The target is a DNA-packaging protein from Eubacteriales, possibly just one domain of it, and the binder is a nanobody.

Target sequence: MSQVEDIRRALRISNDSLDDEIRDTIDAAVLDLRTAGAGRGDVDALTRMAVKLYARWQFDYRGKGEQYRQAYESLKAALSLCPEYREDDGDG

Starting nanobody: QVQLVESGGGLVQAEGSLRLSCLVSGDTSNTIFLGWYRQAPGKQREFVARINRSGSTLYADSVRGRFTISKDNSKKTLYLQMGSLQPEDTAVYYCRLSSGTAYWGQGTQVTVSS

Residues are numbered sequentially along each chain, not by an antibody scheme. The site spans the target's helical residues D20, E21, D24, T25, A28, L31, Y54, W57, Q58 and F59, and its loop residues S17, L18 and D60, mixing acidic side chains with nonpolar ones. All structures and outcomes here are computed predictions, and real binding may differ. Each trial edits the baseline, the best design so far, which is initially the starting nanobody.

The first trial makes I32L in CDR1 and S98D in CDR3, and the prediction is much poorer binding. In the baseline, I32 rests against the target's F59, while S98 hydrogen-bonds to its E21. The variant has no reliable placement on the target. Aspartate would put a negative charge beside E21, a plausible cause, though leucine's different branching may also matter.

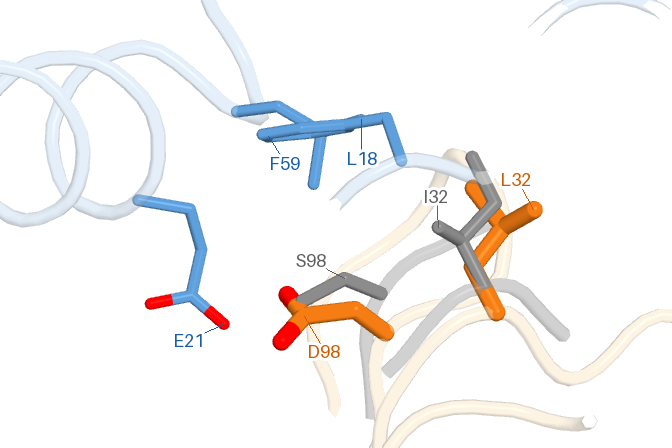
S98D and I32L near the target's L18, E21 and F59, with old side chains gray, new ones orange and target residues blue. Each close-up shows one of several predicted models, with close polar atoms joined by dashes; the discussion ignores those that don't recur across predictions.

In silico, R50S with L58A, both in CDR2, should lower affinity sharply. R50 hydrogen-bonds to the target's T25 and E21 backbone, and L58 lies against its A28. The variant's position is uncertain, but both replacements are much shorter and probably cannot reach those partners.

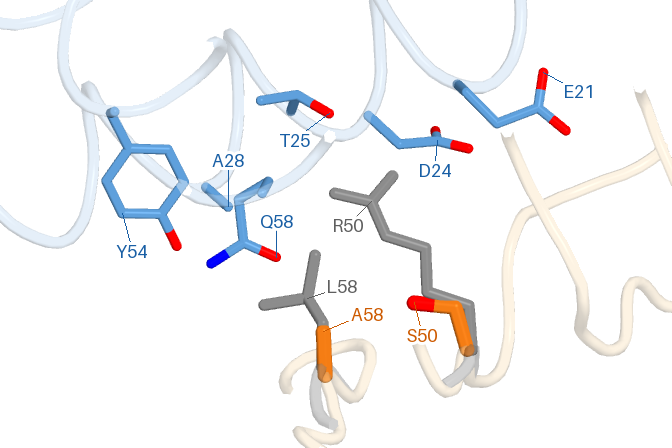
R50S and L58A, overlaid on the baseline pose, with the target's E21, T25 and A28.

I32T with the CDR2 edit S56A is a predicted loss for binding. T32 still meets the target's F59, A56 only grazes its W57 as serine did, and the binder's S54 gains a hydrogen bond to the target's D60. These contacts do not explain the loss, although threonine offers an aromatic ring less nonpolar surface than isoleucine.

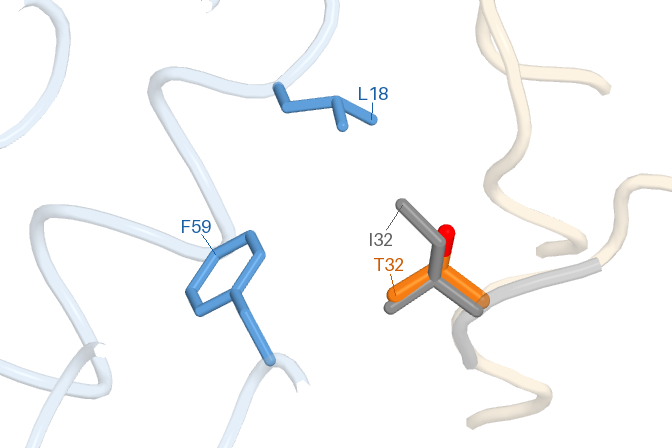
I32T with the target's L18 and F59.

For the variant with F33Y in CDR1 and S98T, predicted affinity declines steeply. F33 sits against the target's E21, Q58 and F59, close to where S98 meets E21. No dependable pose emerges. Each edit adds just a hydroxyl or a methyl, so space here may be tight.

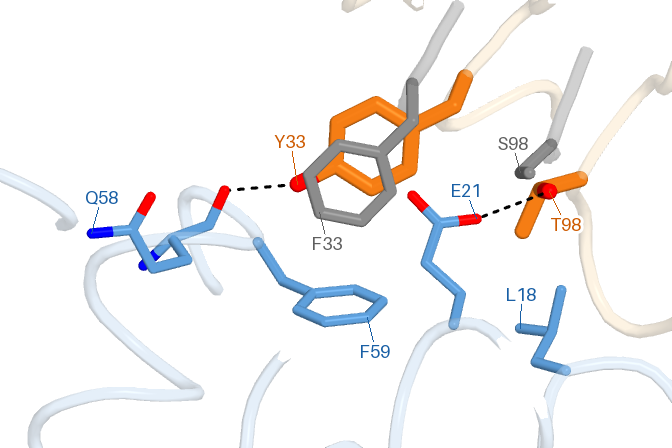
F33Y and S98T with the target's E21, Q58 and F59.

Versus the baseline, S98T with G100A, both in CDR3, is expected to bind worse. T98 keeps the hydrogen bond to the target's E21 and adds contact with its L18. G100 skims the target's N15 and S17, while A100 skims only S17. The contacts give no clear cause. Since threonine can be accommodated here, F33Y probably contributed to the previous, larger drop.

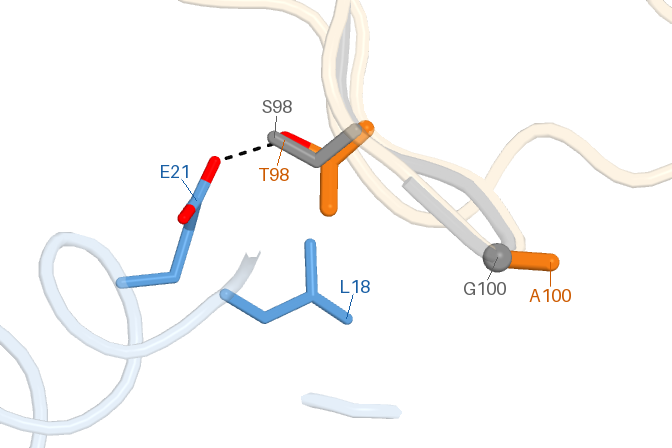
S98T and G100A with the target's L18 and E21.

The computed outcome of F33L with R50I is a large loss of binding, and the nanobody cannot be placed with confidence. Leucine lacks the flat ring that lay against the target's E21, Q58 and F59, and isoleucine's side chain cannot make arginine's hydrogen bonds to E21 and T25. Either change could be responsible.

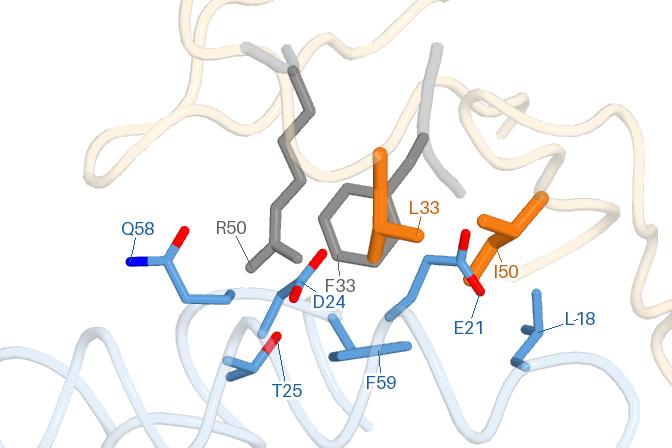
F33L and R50I with the target's E21, T25, Q58 and F59.

Modelling N52E with S56D, both in CDR2, suggests far poorer binding. N52 hydrogen-bonds to the backbone of the target's Q58, and S56 lightly touches its W57. The new pose is unresolved. The edits remove an amide donor and bring extra negative charge toward an acidic target, both plausible penalties.

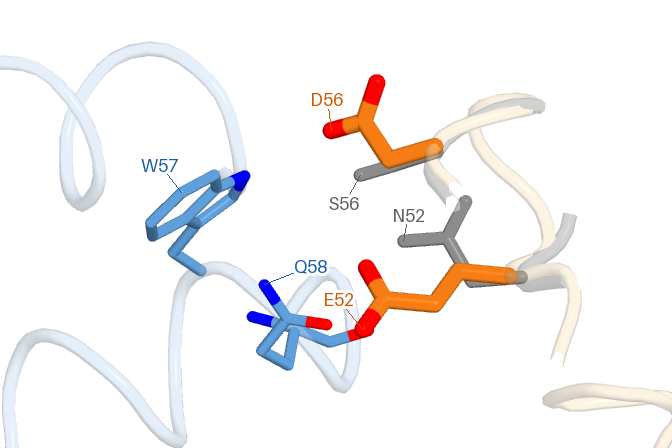
N52E and S56D, overlaid on the baseline pose, with the target's W57 and Q58.

In silico, L58F with the CDR3 edit T101G should greatly lower affinity. L58 contacts the target's A28, while T101 only brushes its S17 and L18. With no trustworthy pose, the reason is a guess: the ring may crowd the helix, or glycine may loosen CDR3.

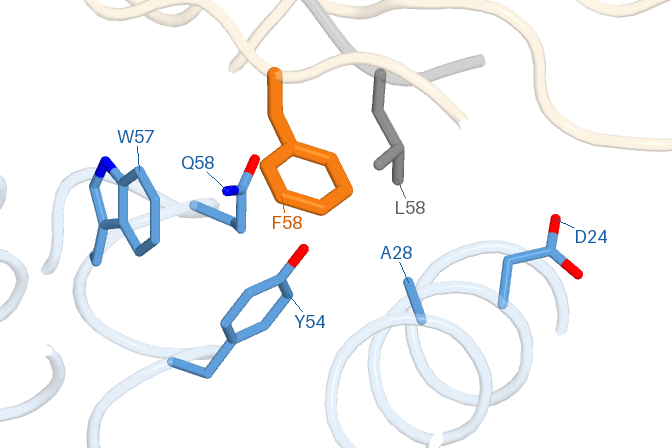
L58F with the target's A28, Y54 and W57.

L58R with S99R in CDR3 is a large predicted loss for binding, with no settled placement. Positive charge might seem to suit this target, but L58 faces the target's nonpolar A28, and S99 just reaches its L18. Long, charged side chains may fit those local surroundings poorly.

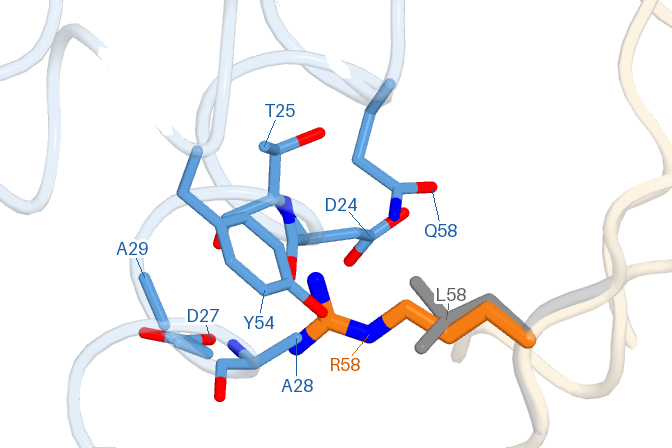
L58R, overlaid on the baseline pose, with the target's D24, D27 and A28.

For the S98L and G100N variant, modelled affinity falls a long way, and the pose is in doubt. Leucine has no hydroxyl to continue the hydrogen bond to the target's E21. Asparagine adds bulk where glycine passed near the target's N15 and S17, and may also restrict the loop.

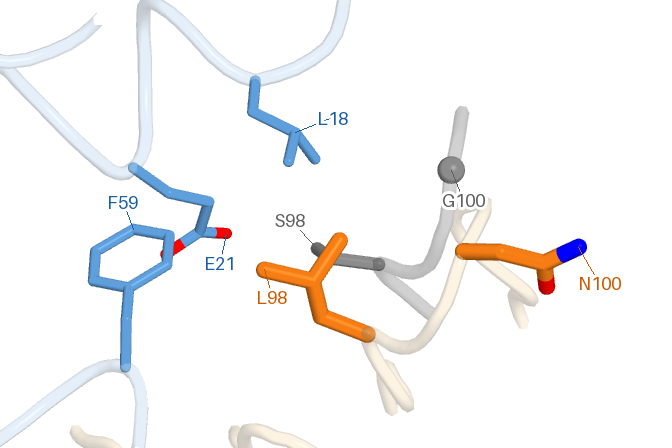
S98L and G100N with the target's L18, E21 and F59.

Versus the baseline, L58V with S98G is predicted to bind much worse. Valine shortens the side chain that reaches the target's A28, and glycine removes the one that bonds to its E21. The model finds no convincing arrangement, perhaps because both contacts are weakened together.

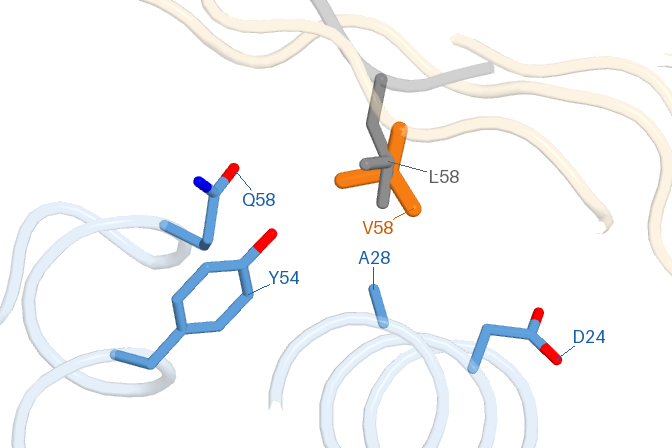
L58V with the target's D24, A28 and Y54.

The predicted outcome of F33Y with S98D is a severe loss of binding, again without a reliable pose. F33 and S98 both touch the target's E21, so a new hydroxyl and a new carboxylate could crowd or repel it. Each edit has appeared in an earlier large loss, but neither has been tested alone.

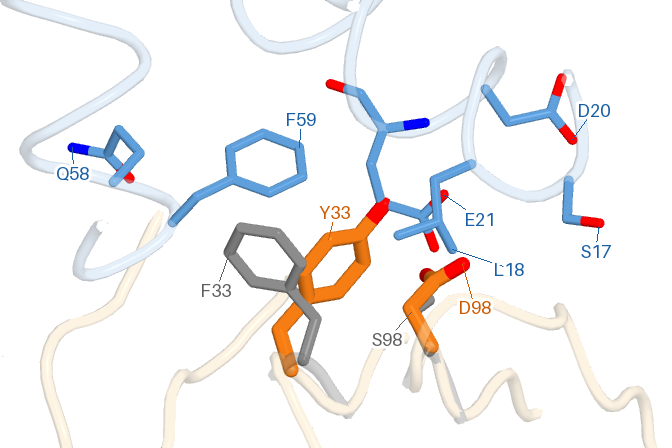
F33Y and S98D, overlaid on the baseline pose, with the target's E21, Q58 and F59.

Modelling R53K with S56T, both in CDR2, suggests better binding. R53 formed a salt bridge with the target's D60, whereas K53 has no steady partner. T56 now packs against the target's W57, which serine only grazed. The binder's S54 gains a hydrogen bond to D60, and I32 loses its contact with F59. Threonine's extra methyl against the indole ring is a likely benefit, though the edits cannot be separated. Both are carried into the new baseline.

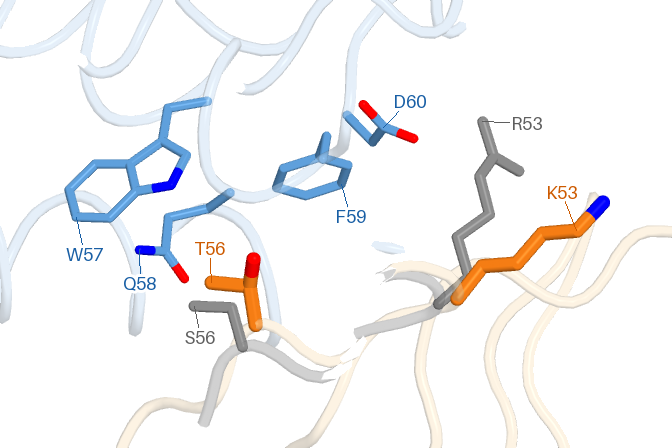
S56T and R53K with the target's W57, F59 and D60.

In silico, S54N with T57H, both in CDR2, should lower affinity substantially. S54 hydrogen-bonds to the target's D60, and T57 has only glancing contact with its Q58. The variant cannot be positioned reliably. Both replacements are larger and might disturb the loop's fit.

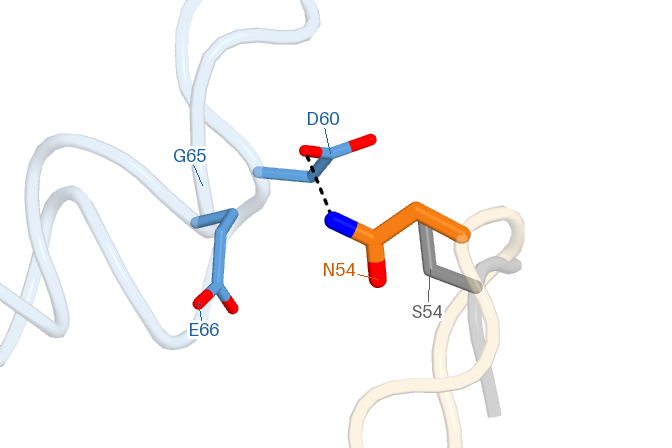
S54N with the target's D60, G65 and E66.

T56Q with T101V is a heavy predicted loss for binding. Q56 still lies against the target's W57 and adds a hydrogen bond to it, while V101 brushes S17 and L18 as threonine did. The binder's I32 regains F59, but its S54 loses the bond to D60. These exchanges hardly explain so large a drop, and they show that a new hydrogen bond does not guarantee a gain.

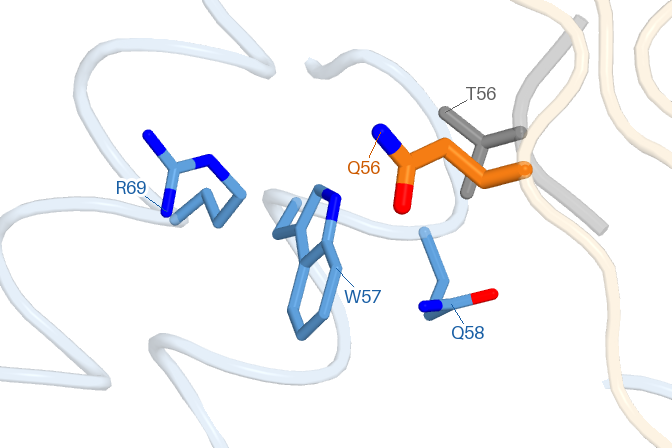
T56Q with the target's W57, Q58 and R69.

For the S98K and S99Y variant, expected affinity drops sharply, and no credible pose remains. The baseline serines bond to the target's E21 and skim its L18, respectively. Lysine could in principle pair with E21, but two large side chains may not fit this stretch of CDR3.

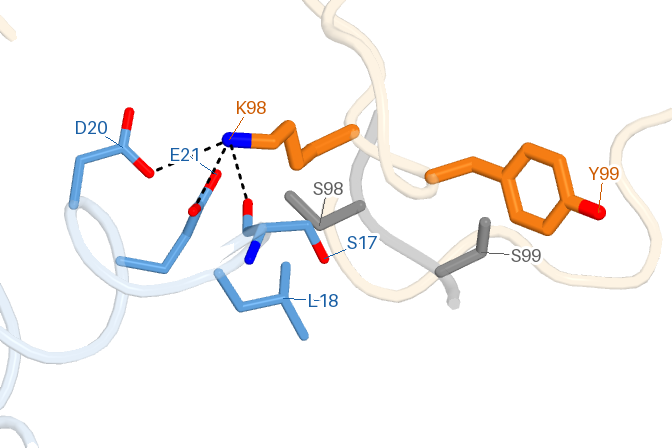
S98K and S99Y with the target's L18, D20 and E21.

Versus the baseline, S54N with T56V is predicted to bind about equally well, and neither edit is kept. N54 preserves the hydrogen bond to the target's D60, and V56 preserves the packing on its W57. Valine resembles threonine in shape, suggesting that shape matters more than the hydroxyl at 56. Asparagine's tolerance here also points toward T57H as the trouble in their earlier pairing.

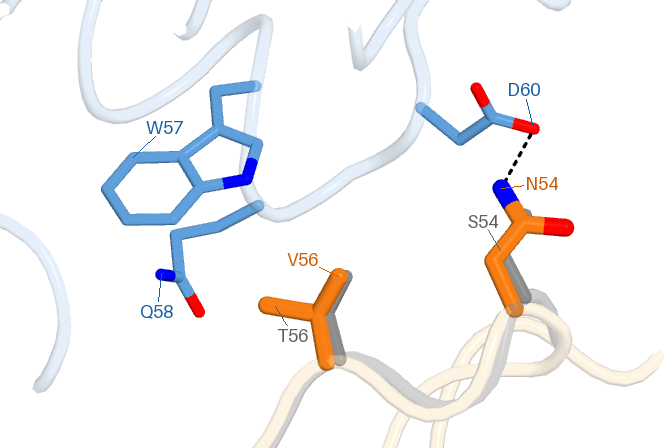
T56V and S54N with the target's W57, Q58 and D60.

The computed outcome of S54T with A102P in CDR3 is a gain in binding. T54 gives up serine's hydrogen bond and only grazes the target's D60. P102 presses against the target's S17, which alanine scarcely reached, and the binder's G100 backbone gains a hydrogen bond to S17. The binder's I32 returns to F59, while its R96 loses a salt bridge to the target's D20. Proline restricts the backbone and may hold CDR3 in a favorable shape, although S54T could contribute too. Both edits join the baseline.

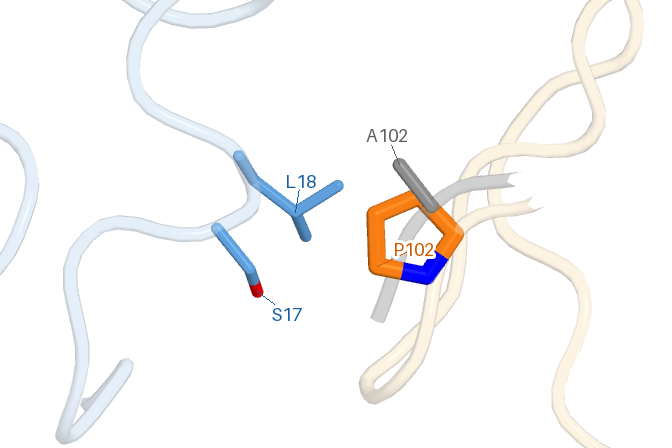
A102P with the target's S17 and L18.

Modelling I32M with R50K suggests much poorer binding, with no dependable placement. Methionine is more flexible than the isoleucine resting on the target's F59. Lysine keeps the positive charge but lacks arginine's forked set of donors, so it may not hold both T25 and the E21 backbone.

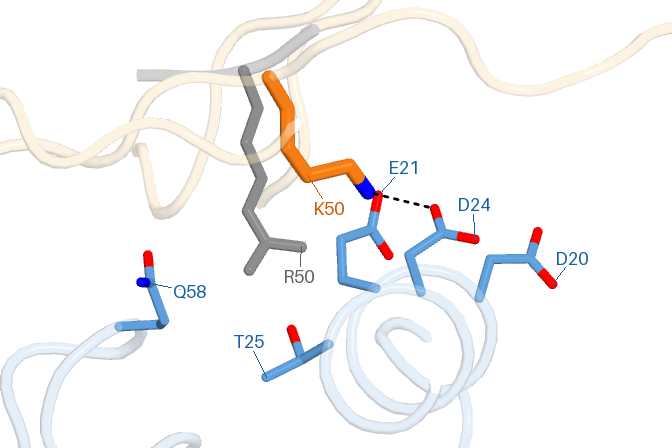
R50K with the target's E21, D24 and T25.

The best design overall carries R53K, S54T, S56T and A102P. It has a confidently modelled interface and is predicted to bind far better than the starting nanobody.

Final sequence: QVQLVESGGGLVQAEGSLRLSCLVSGDTSNTIFLGWYRQAPGKQREFVARINKTGTTLYADSVRGRFTISKDNSKKTLYLQMGSLQPEDTAVYYCRLSSGTPYWGQGTQVTVSS

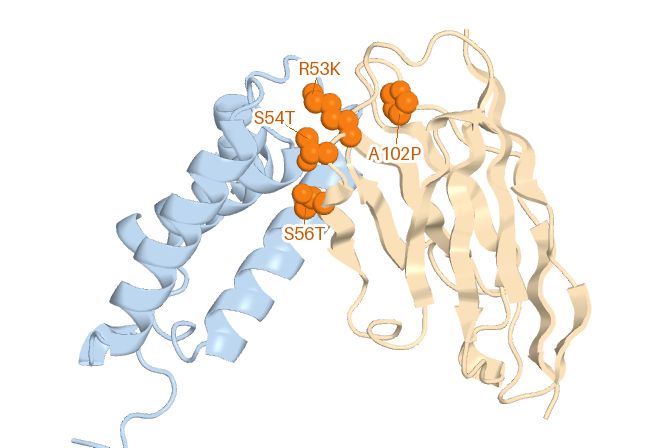
The final complex, with the target pale blue, the binder pale orange and side chains that differ from the start as orange spheres.

The predictions favor keeping the binder's core contacts: I32 on the target's F59, the F33 ring on E21, Q58 and F59, R50 bonding to T25 and the E21 backbone, N52 bonding to the Q58 backbone, L58 on A28, and a small hydroxyl at 98 for E21. Every variant altering one of these fares worse, although paired edits leave individual blame uncertain. The binder's unedited residues also take part: R96 engages S17 and E21, framework Y37 and F47 meet D24, and D61 meets L31.

Around that core, the predictions favor a compact, branched side chain at binder position 56, threonine or valine, against the target's W57, and proline at 102 with glycine at 100 beside its S17. Positions 53 and 54 appear more forgiving, since the best design has lysine resting on the target's D60 and keeps neither the earlier salt bridge nor the hydrogen bond to it. They argue against adding acidic side chains near the target's E21 or Q58, putting bulky ones at binder positions 98 to 100, and resizing core residues, even by seemingly conservative substitutions.